Q: What is the target?

A: Glutaredoxin, a small thiol redox protein.

Q: The target sequence is: MTFVVYSKDGCPYCTKVEQVLKLAELKHVIYKLDTDYTRQEFYEKFGRGSTFPKVTCDDKTIGGCTETVQYLRENKLV

The starting antibody Fv is: VH: QVQLVQSGAEVKKPGSSVKVSCKASGYLSEFDDISWVRQAPGQGLEYLGIILFFIDLTNYNEKFKGRVTITADKSTSTAYMELSSLRSEDTAVYYCARTELDDTGNPTAFDVWGQGTMVTVSS VL: DVVMTQSPLSLPVTLGQPASISCRSSQSLLDSNGYTLLYWFQQRPGQSPRRLIYKVSNRDSGVPDRFSGSGSGTDFTLKISRVEAEDVGVYYCMQDVRVPYTFGQGTKLEIK

Predicted structure:
Amino acid sequence: MTFVVYSKDGCPYCTKVEQVLKLAELKHVIYKLDTDYTRQEFYEKFGRGSTFPKVTCDDKTIGGCTETVQYLRENKLV
Amino acid sequence: QVQLVQSGAEVKKPGSSVKVSCKASGYLSEFDDISWVRQAPGQGLEYLGIILFFIDLTNYNEKFKGRVTITADKSTSTAYMELSSLRSEDTAVYYCARTELDDTGNPTAFDVWGQGTMVTVSS
Amino acid sequence: DVVMTQSPLSLPVTLGQPASISCRSSQSLLDSNGYTLLYWFQQRPGQSPRRLIYKVSNRDSGVPDRFSGSGSGTDFTLKISRVEAEDVGVYYCMQDVRVPYTFGQGTKLEIK
């Protein structure tokens, strides 16, 4: 099971969810806006008006920071 | 600036528990975290665990898993560390330390430390 | 666990002379965001630890510029260009790239 974080610089919630995945010792990859993907690609994938971060698990969208923490708790991964 | 103020020294018998508090004075961001580190007399530093105030999530050094509990009260900006089933080897100074997010949103570990709490375990 | 190994463990230095402390990690300290998560702390006798350097080479506010950090990968160095009497204490490197966070054994700096 692999998590992907669609992140950007200067984003405290991005940093926090990345920290949560590190502390939970969960396999994850971090993609950075304008390094690994464009804002257009972000909106095409997650929908217009989407906010940062977005987290996927095995290519299924979980949501932002709050939704990811809830997902981890519900699945007893934290 | 933030200061971390810890509760006073404790003398405990083997088999008992100790709970140390760490109160932040000044402003503490909801994204700041509190870690606990101990130092036995004449020895180095040893990480016990961390609590993320934002989501009340903990991580413990597996060496202490089952004996250490870290909690927080966000309304008072206070973290607590409780160590149970105390042994003489647990005699140490216990420190709390903050991890903050800098101006760019990146974490920097242990930028502020508490004054330390001596816990002595003896019969 | 990431093992942090310091050298030397005891460092007697003549006042005004340079000092150099080595720290080696058992694994790369490079995180997923491209930062190297290596820190240096100073503990003066009878005091709490104080952070000197974060992320290899960034000096904290109020830390004299005679302190400098360098390194990459698994090999890191703390240098003091001119040791002063107030520099007496124990120096620790630390990583927070993986849990549990780990410290080196400490280097005790003393004035000869």
């Amino acid at each position: 099971m692999t998590f992907v974080v669609y992140s950007k610089d200067g984003c405290p919630y991005c940093t926090k969810v990345e920290q949560v995945l590190k502390l939970a010792e969960l396999k994850h990859v971090i993609y950075k806006l304008d390094t690994d993907y464009t804002r257009q690609e972000f909106y095409e994938k997650f929908g217009r008006g989407s906010t940062f971060p977005k987290v996927t698990c095995d290519d299924k969208t979980i949501g932002g920071c709050t939704e990811t923490v809830q997902y981890l708790r519900e699945n007893k991964l934290v | 600036q933030v200061q971390l103020v810890q509760s006073g020294a404790e003398v405990k018998k083997p088999g008992s528990s100790v709970k140390v508090s760490c109160k932040a004075s000044g402003y503490l961001s909801e994204f700041d975290d509190i870690s606990w580190v101990r130092q036995a007399p004449g020895q180095g530093l040893e990480y016990l665990g961390i609590i993320l105030f934002f989501i009340d999530l903990t991580n413990y050094n597996e060496k202490f898993k089952g004996r250490v509990t870290i909690t927080a009260d966000k309304s008072t900006s206070t973290a607590y560390m409780e160590l149970s089933s105390l042994r003489s080897e647990d005699t140490a100074v216990y420190y709390c330390a903050r991890t903050e997010l800098d101006d760019t949103g990146n974490p920097t570990a242990f930028d502020v430390w508490g004054q330390g709490t001596m816990v002595t375990v003896s019969s | 666990d990431v093992v942090m190994t310091q050298s030397p463990l005891s460092l007697p230095v003549t006042l005004g002379q340079p000092a150099s402390i080595s720290c080696r990690s058992s694994q790369s300290l490079l995180d997923s965001n491209g930062y190297t998560l290596l820190y240096w702390f100073q503990q003066r006798p009878g005091q709490s630890p104080r952070r000197l350097i974060y992320k290899v080479s960034n000096r904290d506010s109020g830390v004299p510029d005679r302190f400098s950090g360098s390194g990459s990968g698994t090999d890191f160095t703390l240098k003091i260009s001119r040791v002063e009497a107030e520099d007496v204490g124990v120096y620790y490197c630390m990583q927070d790239v993986r849990v549990p966070y780990t410290f080196g054994q400490g280097t005790k700096l003393e004035i000869k």

Where is the site?

A: Mainly along the target helix spanning Pro12 to Leu23, with a neighbouring strand and the Val69, Arg73 and Val78 region. Numbering is sequential along each chain; binder residues carry VH or VL, and unlabelled residues are the target's. Every structure and binding outcome here is computed, not measured.

Q: VH Ile50 rests on Leu23, the VH Gly105 backbone hydrogen-bonds to Thr15, VL Asn33 bonds to Glu18 and Lys32, and VL Tyr101 grazes Lys22 and Leu23. Verdict on VH Ile50Gln/Gly105Asn with VL Asn33Arg/Tyr101Gln?

A: Detrimental, by prediction. VH Gln50 keeps Leu23 and VH Asn105 adds Pro12. VL Arg33 bonds to Thr15 and salt-bridges Glu18 but gives up Lys32, while VL Gln101 disengages. No single edit can be blamed.

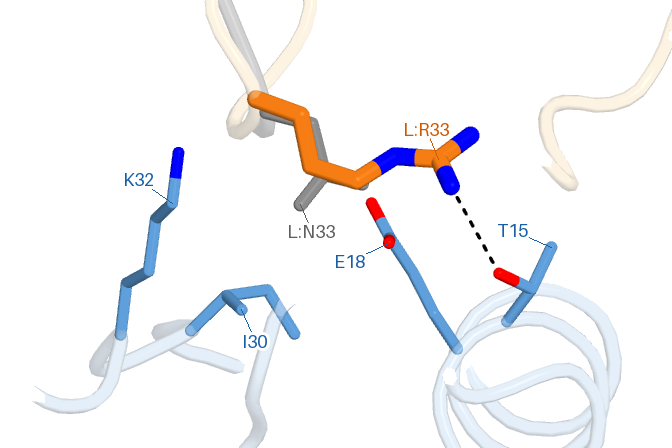
VL Asn33Arg is shown with the old side chain gray, the new one orange, and target Thr15, Glu18, Ile30 and Lys32 blue. Throughout, dashed lines are the polar contacts of just the one model drawn; a bond that most other predictions lack is treated as absent in the text.

Q: Does VH Ile50Glu alone, at that Leu23 contact, undermine what the starting design does well?

A: Yes, predicted binding falls sharply. The glutamate hardly reaches Leu23, and VH Asn59 loses its bond to that residue's backbone. A charge probably suits this nonpolar spot poorly.

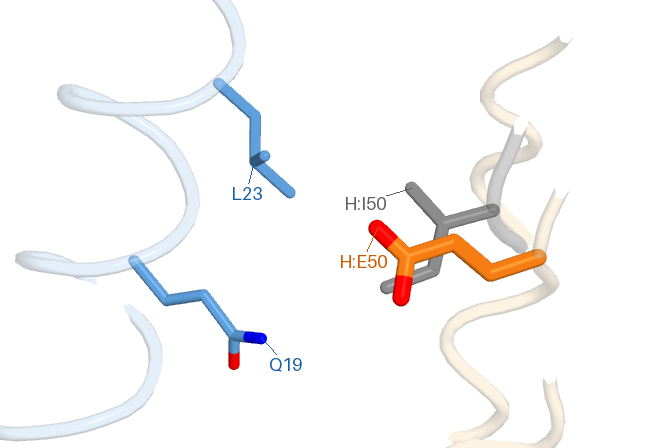
VH Ile50Glu is shown with target Gln19 and Leu23.

Q: VH Phe31 covers Pro12, Tyr13 and Lys16, VH Leu52 meets Gln19 and Leu23, and VH Thr104 brushes Gly10. True or false: VH Phe31Arg/Leu52Phe/Thr104Glu would outperform the start.

A: False, it is predicted to underperform badly, with no reliable placement on the target. Arginine near Lys16 or crowding by the new ring could be responsible, but there are no contacts to check.

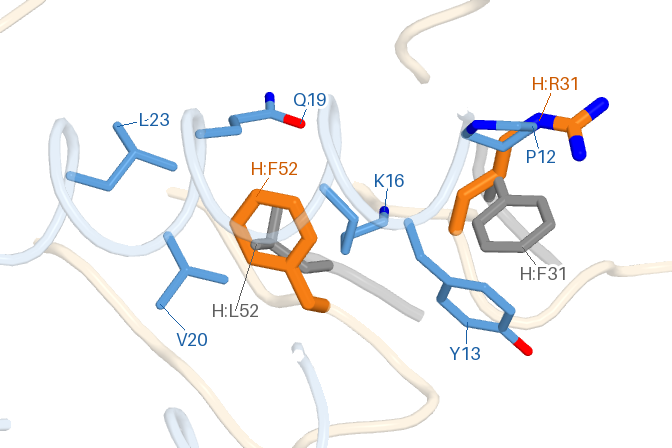
VH Leu52Phe/Phe31Arg is shown with target Pro12, Tyr13, Lys16, Gln19 and Leu23.

Q: VH Leu101 lies against Pro12, while VL Val97 and VL Tyr101 skim Lys22. Imagine a mutant with VH Leu101Ser and VL Val97Gln/Tyr101Glu. How would its affinity compare?

A: Lower, as modelled. VH Ser101 and VL Glu101 make no lasting contact, and VL Gln97 stays marginal. VL Asp96 gains a salt bridge to Lys22, but lost packing on Pro12, and by VH Phe54 and VH Ile55, may outweigh it.

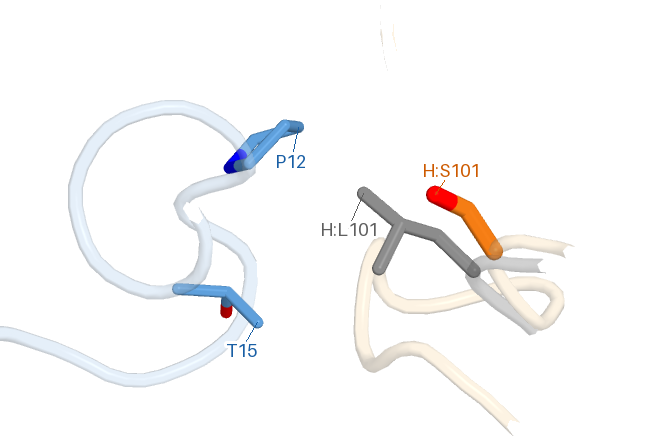
VH Leu101Ser is shown with target Pro12 and Thr15.

Q: VH Leu52 and VH Asn59 hold Leu23, VL Ser32 touches Ile30, and VL Leu37 just reaches Lys22. Does VH Leu52Pro/Asn59Gln with VL Ser32Thr/Leu37Arg improve affinity?

A: No, predicted affinity drops. Both VH positions still meet Leu23, but their Gln19 contact and bond to the Leu23 backbone disappear. VL Thr32 loosens from Ile30, and VL Arg37 puts positive charge beside Lys22. Any of these could contribute.

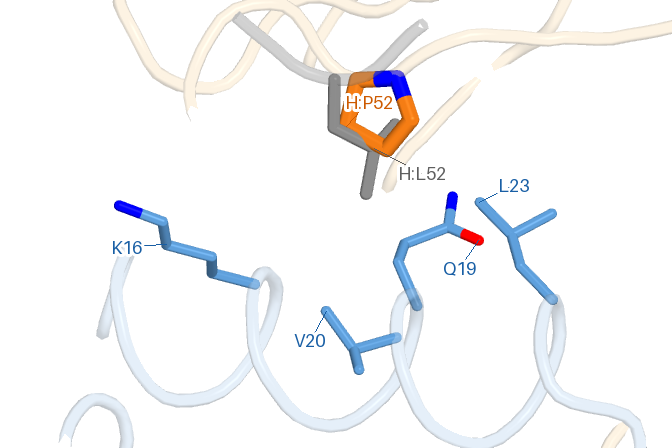
VH Leu52Pro is shown with target Lys16, Gln19, Val20 and Leu23.

Q: VH Phe54, in CDR-H2, leans on Tyr13 and Lys16. Indicate whether VH Phe54Leu raises, lowers or preserves binding.

A: It raises predicted binding, and this mutant becomes the current lead. Leucine keeps both contacts, VH Leu52 replaces VH Phe31 in packing against Lys16, and VL Ser32 bonds to His28. The smaller nonpolar side chain may fit the helix more easily.

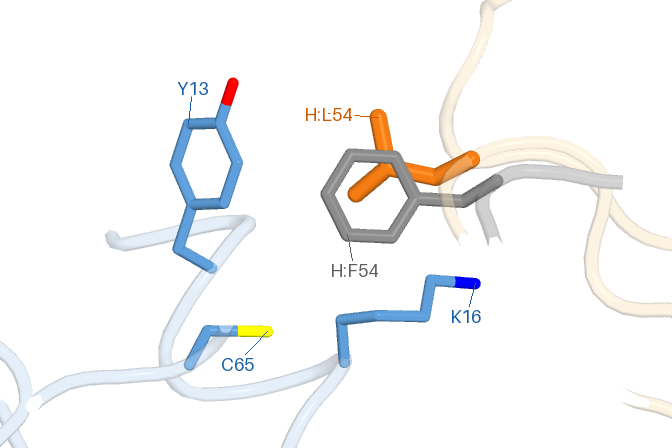
VH Phe54Leu is shown with target Tyr13, Lys16 and Cys65.

Q: VH Leu54 now covers Tyr13 and Lys16, VL Gly34 has no stable contact, and VL Val97 grazes Lys22. Verdict on VH Leu54Phe with VL Gly34Arg/Val97Leu?

A: Strongly detrimental, by prediction. Phenylalanine meets the same partners, the His28 bond goes, and neither VL edit adds a contact. Reverting probably costs something, but the contacts don't explain so large a drop.

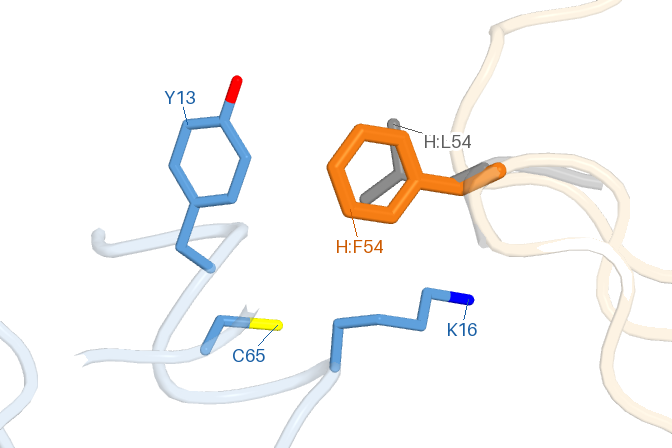
VH Leu54Phe is shown with target Tyr13, Lys16 and Cys65.

Q: VH Leu52 spans Lys16 and Leu23, VL Val99 touches Glu25, and VL Tyr101 skims Lys22 and Leu23. Does VH Leu52Met with VL Val99Asn/Tyr101Arg undermine the current lead?

A: Yes, severely, in the prediction. VH Met52 trades Lys16 for Gln19, the VL Asn99 backbone bonds to Glu25, and VL Arg101 finds no partner. VH Asp33 and VH Asn59 lose their hydrogen bonds to Gln19 and Leu23, suggesting a disturbed fit along the helix.

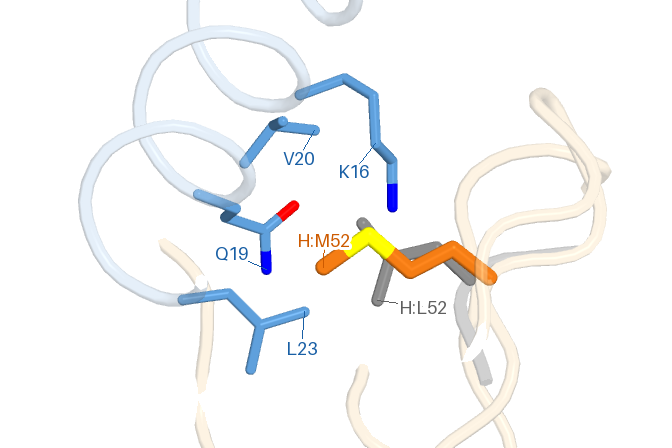
VH Leu52Met is shown with target Lys16, Gln19, Val20 and Leu23.

Q: VH Asp33 salt-bridges Lys16 and bonds to Gln19, VH Leu54 covers Tyr13 and Lys16, VH Leu57 meets Val20 and Val78, and VL Ser32 contacts His28 and Ile30. True or false: VH Asp33Ser/Leu54Thr/Leu57Val with VL Ser32Tyr would outperform the current lead.

A: False, they are predicted to roughly tie, so the lead stays. All three VH positions lose contact or nearly so. However, VL Tyr32 lies against His28 and Ile30, and VH Glu30 engages Tyr13 and salt-bridges Lys16, which may compensate.

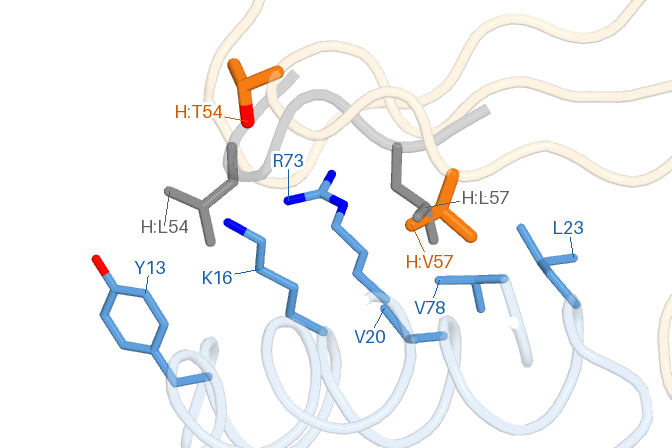
VH Leu57Val/Leu54Thr is shown with target Tyr13, Lys16, Val20 and Val78.

Q: VH Gly105, in CDR-H3, bonds to Thr15 through its backbone. Imagine changing only VH Gly105Asn. How would affinity compare?

A: Comparable, as computed, and the edit is not kept. The backbone bond survives, and a new contact with Gly10 apparently adds little.

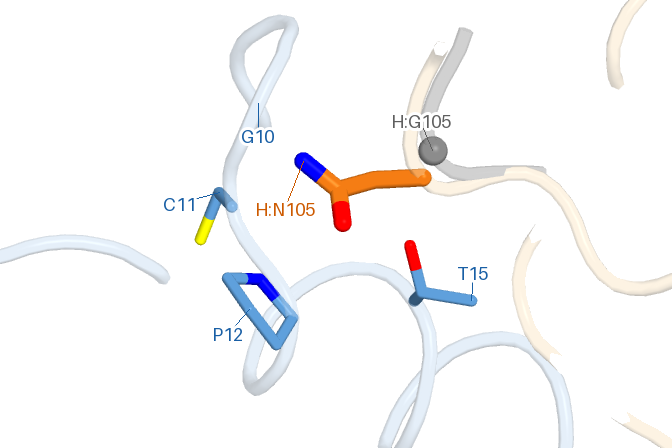
VH Gly105Asn is shown with target Gly10, Cys11, Pro12 and Thr15.

Q: VH Glu30 has no lasting partner, VH Leu52 meets Lys16 and Leu23, VH Leu57 meets Val20 and Val78, and the VL Asp96 backbone bonds to Lys22. Does VH Glu30Asp/Leu52Ile/Leu57Asp with VL Asp96Leu improve affinity?

A: No, predicted affinity drops steeply, and no dependable complex emerges. A carboxylate against two valines is a plausible cause, though it is not tested alone.

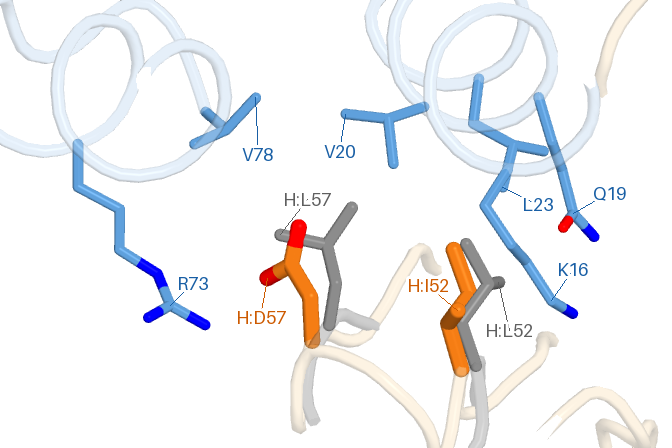
VH Leu52Ile/Leu57Asp is shown with target Lys16, Val20, Leu23 and Val78.

Q: VH Asp33 and VH Leu54 both engage Lys16, while VH Ile50 and VH Asn59 hold Leu23. Indicate whether VH Asp33Gly/Ile50Thr/Leu54Ala/Asn59Ser raises, lowers or preserves binding.

A: It greatly lowers predicted binding. The Leu23 contacts persist, but VH Gly33 and VH Ala54 no longer hold the target. Losing the salt bridge and nearby packing probably matters, this time without VH Glu30 stepping in.

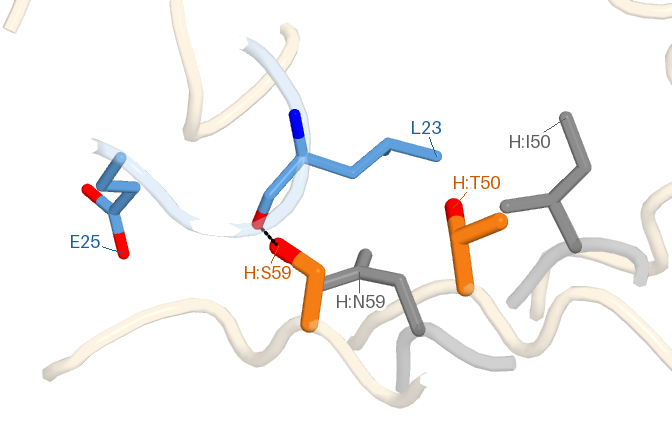
VH Asn59Ser/Ile50Thr is shown with target Leu23 and Glu25.

Q: VH Leu57 sits against Val20 and Val78. Verdict on VH Leu57Ile?

A: Neutral, by prediction, so the lead is unchanged. Isoleucine meets Val69 and Val78 while VH Ile55 picks up Val20, seemingly an even exchange of nonpolar contacts.

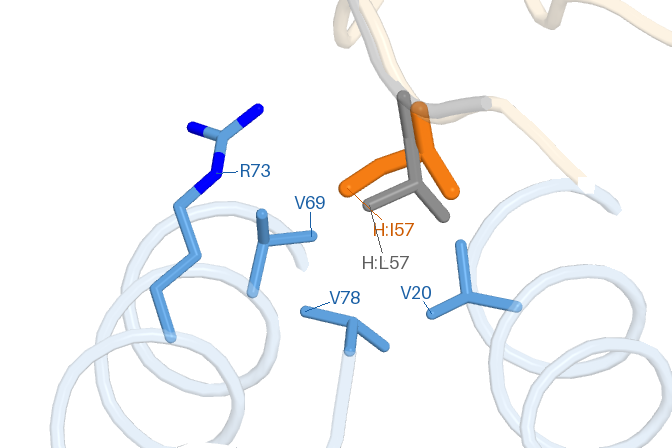
VH Leu57Ile is shown with target Val20, Val69, Arg73 and Val78.

Q: VH Phe31 covers Pro12 and Tyr13, VH Leu52 and VH Leu57 line the patch around Val20 and Leu23, and VL Ser32 contacts His28 and Ile30. Does VH Phe31Glu/Leu52Asp/Leu57Lys with VL Ser32Glu undermine the current lead?

A: Yes, predicted binding is far weaker, and the binder has no trustworthy position. Charging three hydrophobic contact residues at once likely makes them too costly to bury.

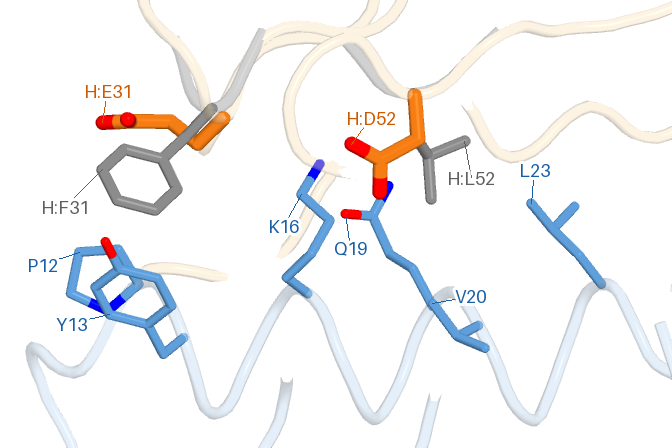
VH Phe31Glu/Leu52Asp is laid onto the earlier design's pose, with target Pro12, Tyr13, Lys16 and Leu23.

Q: Besides covering Pro12 and Tyr13, VH Phe31 bonds to Lys16 through its backbone. True or false: VH Phe31Asn would outperform the current lead.

A: False, it is expected to underperform. Asparagine keeps Pro12 and the backbone bond but loses Tyr13, and CDR-H2 sheds contacts with Lys16, Val69 and Arg73. The ring probably both covers Tyr13 and helps seat the neighbouring loop.

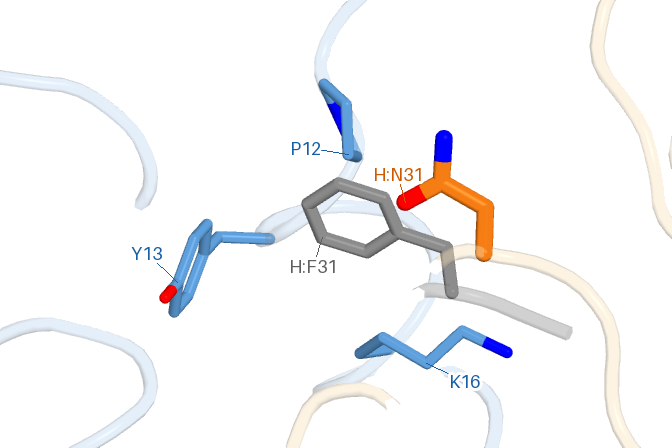
VH Phe31Asn is shown with target Pro12, Tyr13 and Lys16.

Q: VH Ile55 touches Val69 and its backbone bonds to Arg73, while VH Glu100 and VH Asn106 lack stable contacts. Imagine VH Ile55Asn/Glu100Lys/Asn106Arg. How would affinity compare?

A: Higher, as modelled, making this the current lead. VH Asn55 keeps both contacts and VH Lys100 makes none. VH Arg106 bonds to Thr15 and salt-bridges Glu18, which may outweigh its closeness to positive Lys32 and the loss of the His28 bond. The edits' separate shares are unknown.

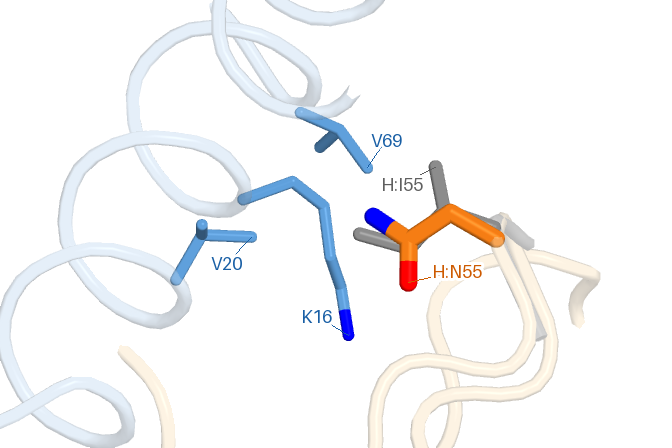
VH Ile55Asn is shown with target Lys16, Val20 and Val69.

Q: VH Leu57 now meets Val20, Leu23 and Val78, and VH Pro107 meets Thr15 and Gln19. The VH Gly105 and VL Asp96 backbones bond to Thr15 and Lys22, respectively. Does VH Leu57Ile/Gly105Asn/Pro107Leu with VL Asp96Glu improve affinity?

A: Yes, predicted affinity improves, and all four edits are kept. VH Ile57 trades Leu23 for Val69, and VH Asn105 adds packing on Gly10 and Pro12 and a bond to the Gly10 backbone. VH Leu107 and VL Glu96 retain their partners. The first two edits are each neutral in an earlier lead, so the gain may come from the others or from the combination.

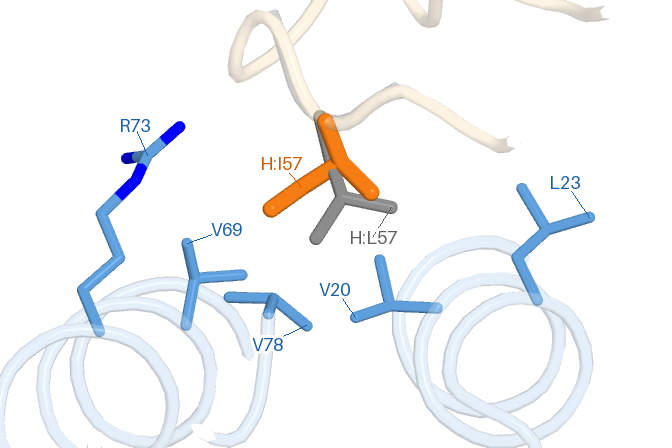
VH Leu57Ile is shown with target Val20, Leu23, Val69 and Val78.

Q: Which design is best overall?

A: The one carrying VH Phe54Leu/Ile55Asn/Leu57Ile/Glu100Lys/Gly105Asn/Asn106Arg/Pro107Leu and VL Asp96Glu. It is predicted to bind far better than the start, with a confidently modelled interface. Its sequence is: VH: QVQLVQSGAEVKKPGSSVKVSCKASGYLSEFDDISWVRQAPGQGLEYLGIILFLNDITNYNEKFKGRVTITADKSTSTAYMELSSLRSEDTAVYYCARTKLDDTNRLTAFDVWGQGTMVTVSS VL: DVVMTQSPLSLPVTLGQPASISCRSSQSLLDSNGYTLLYWFQQRPGQSPRRLIYKVSNRDSGVPDRFSGSGSGTDFTLKISRVEAEDVGVYYCMQEVRVPYTFGQGTKLEIK

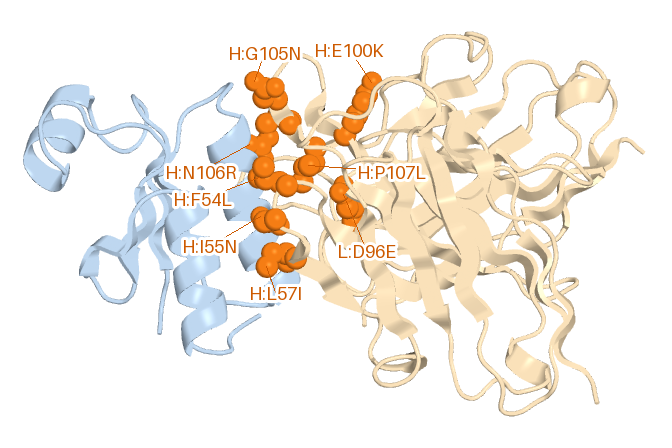
The whole final complex is shown with the target pale blue, the binder pale orange, and side chains that differ from the start as orange spheres.

Q: What does this target want from a binder?

A: The predictions favor nonpolar cover along its helix: VH Phe31 over Pro12 and Tyr13, leucine rather than phenylalanine at VH 54, VH Ile50 and VH Leu52 on Leu23, and leucine or isoleucine at VH 57 among the valines.

Around that core they favor polar partners: VH Asp33 for Lys16 and Gln19, VH Asn59 for the Leu23 backbone, and VL Asn33 and VH Arg106 for Glu18, though these are only changed alongside other edits. They disfavor charges at the hydrophobic positions, a small polar replacement for VH Phe31, and stripping contacts from Lys16 without a substitute. Every mutant that replaces VH Leu52 also fares worse, though none changes it alone.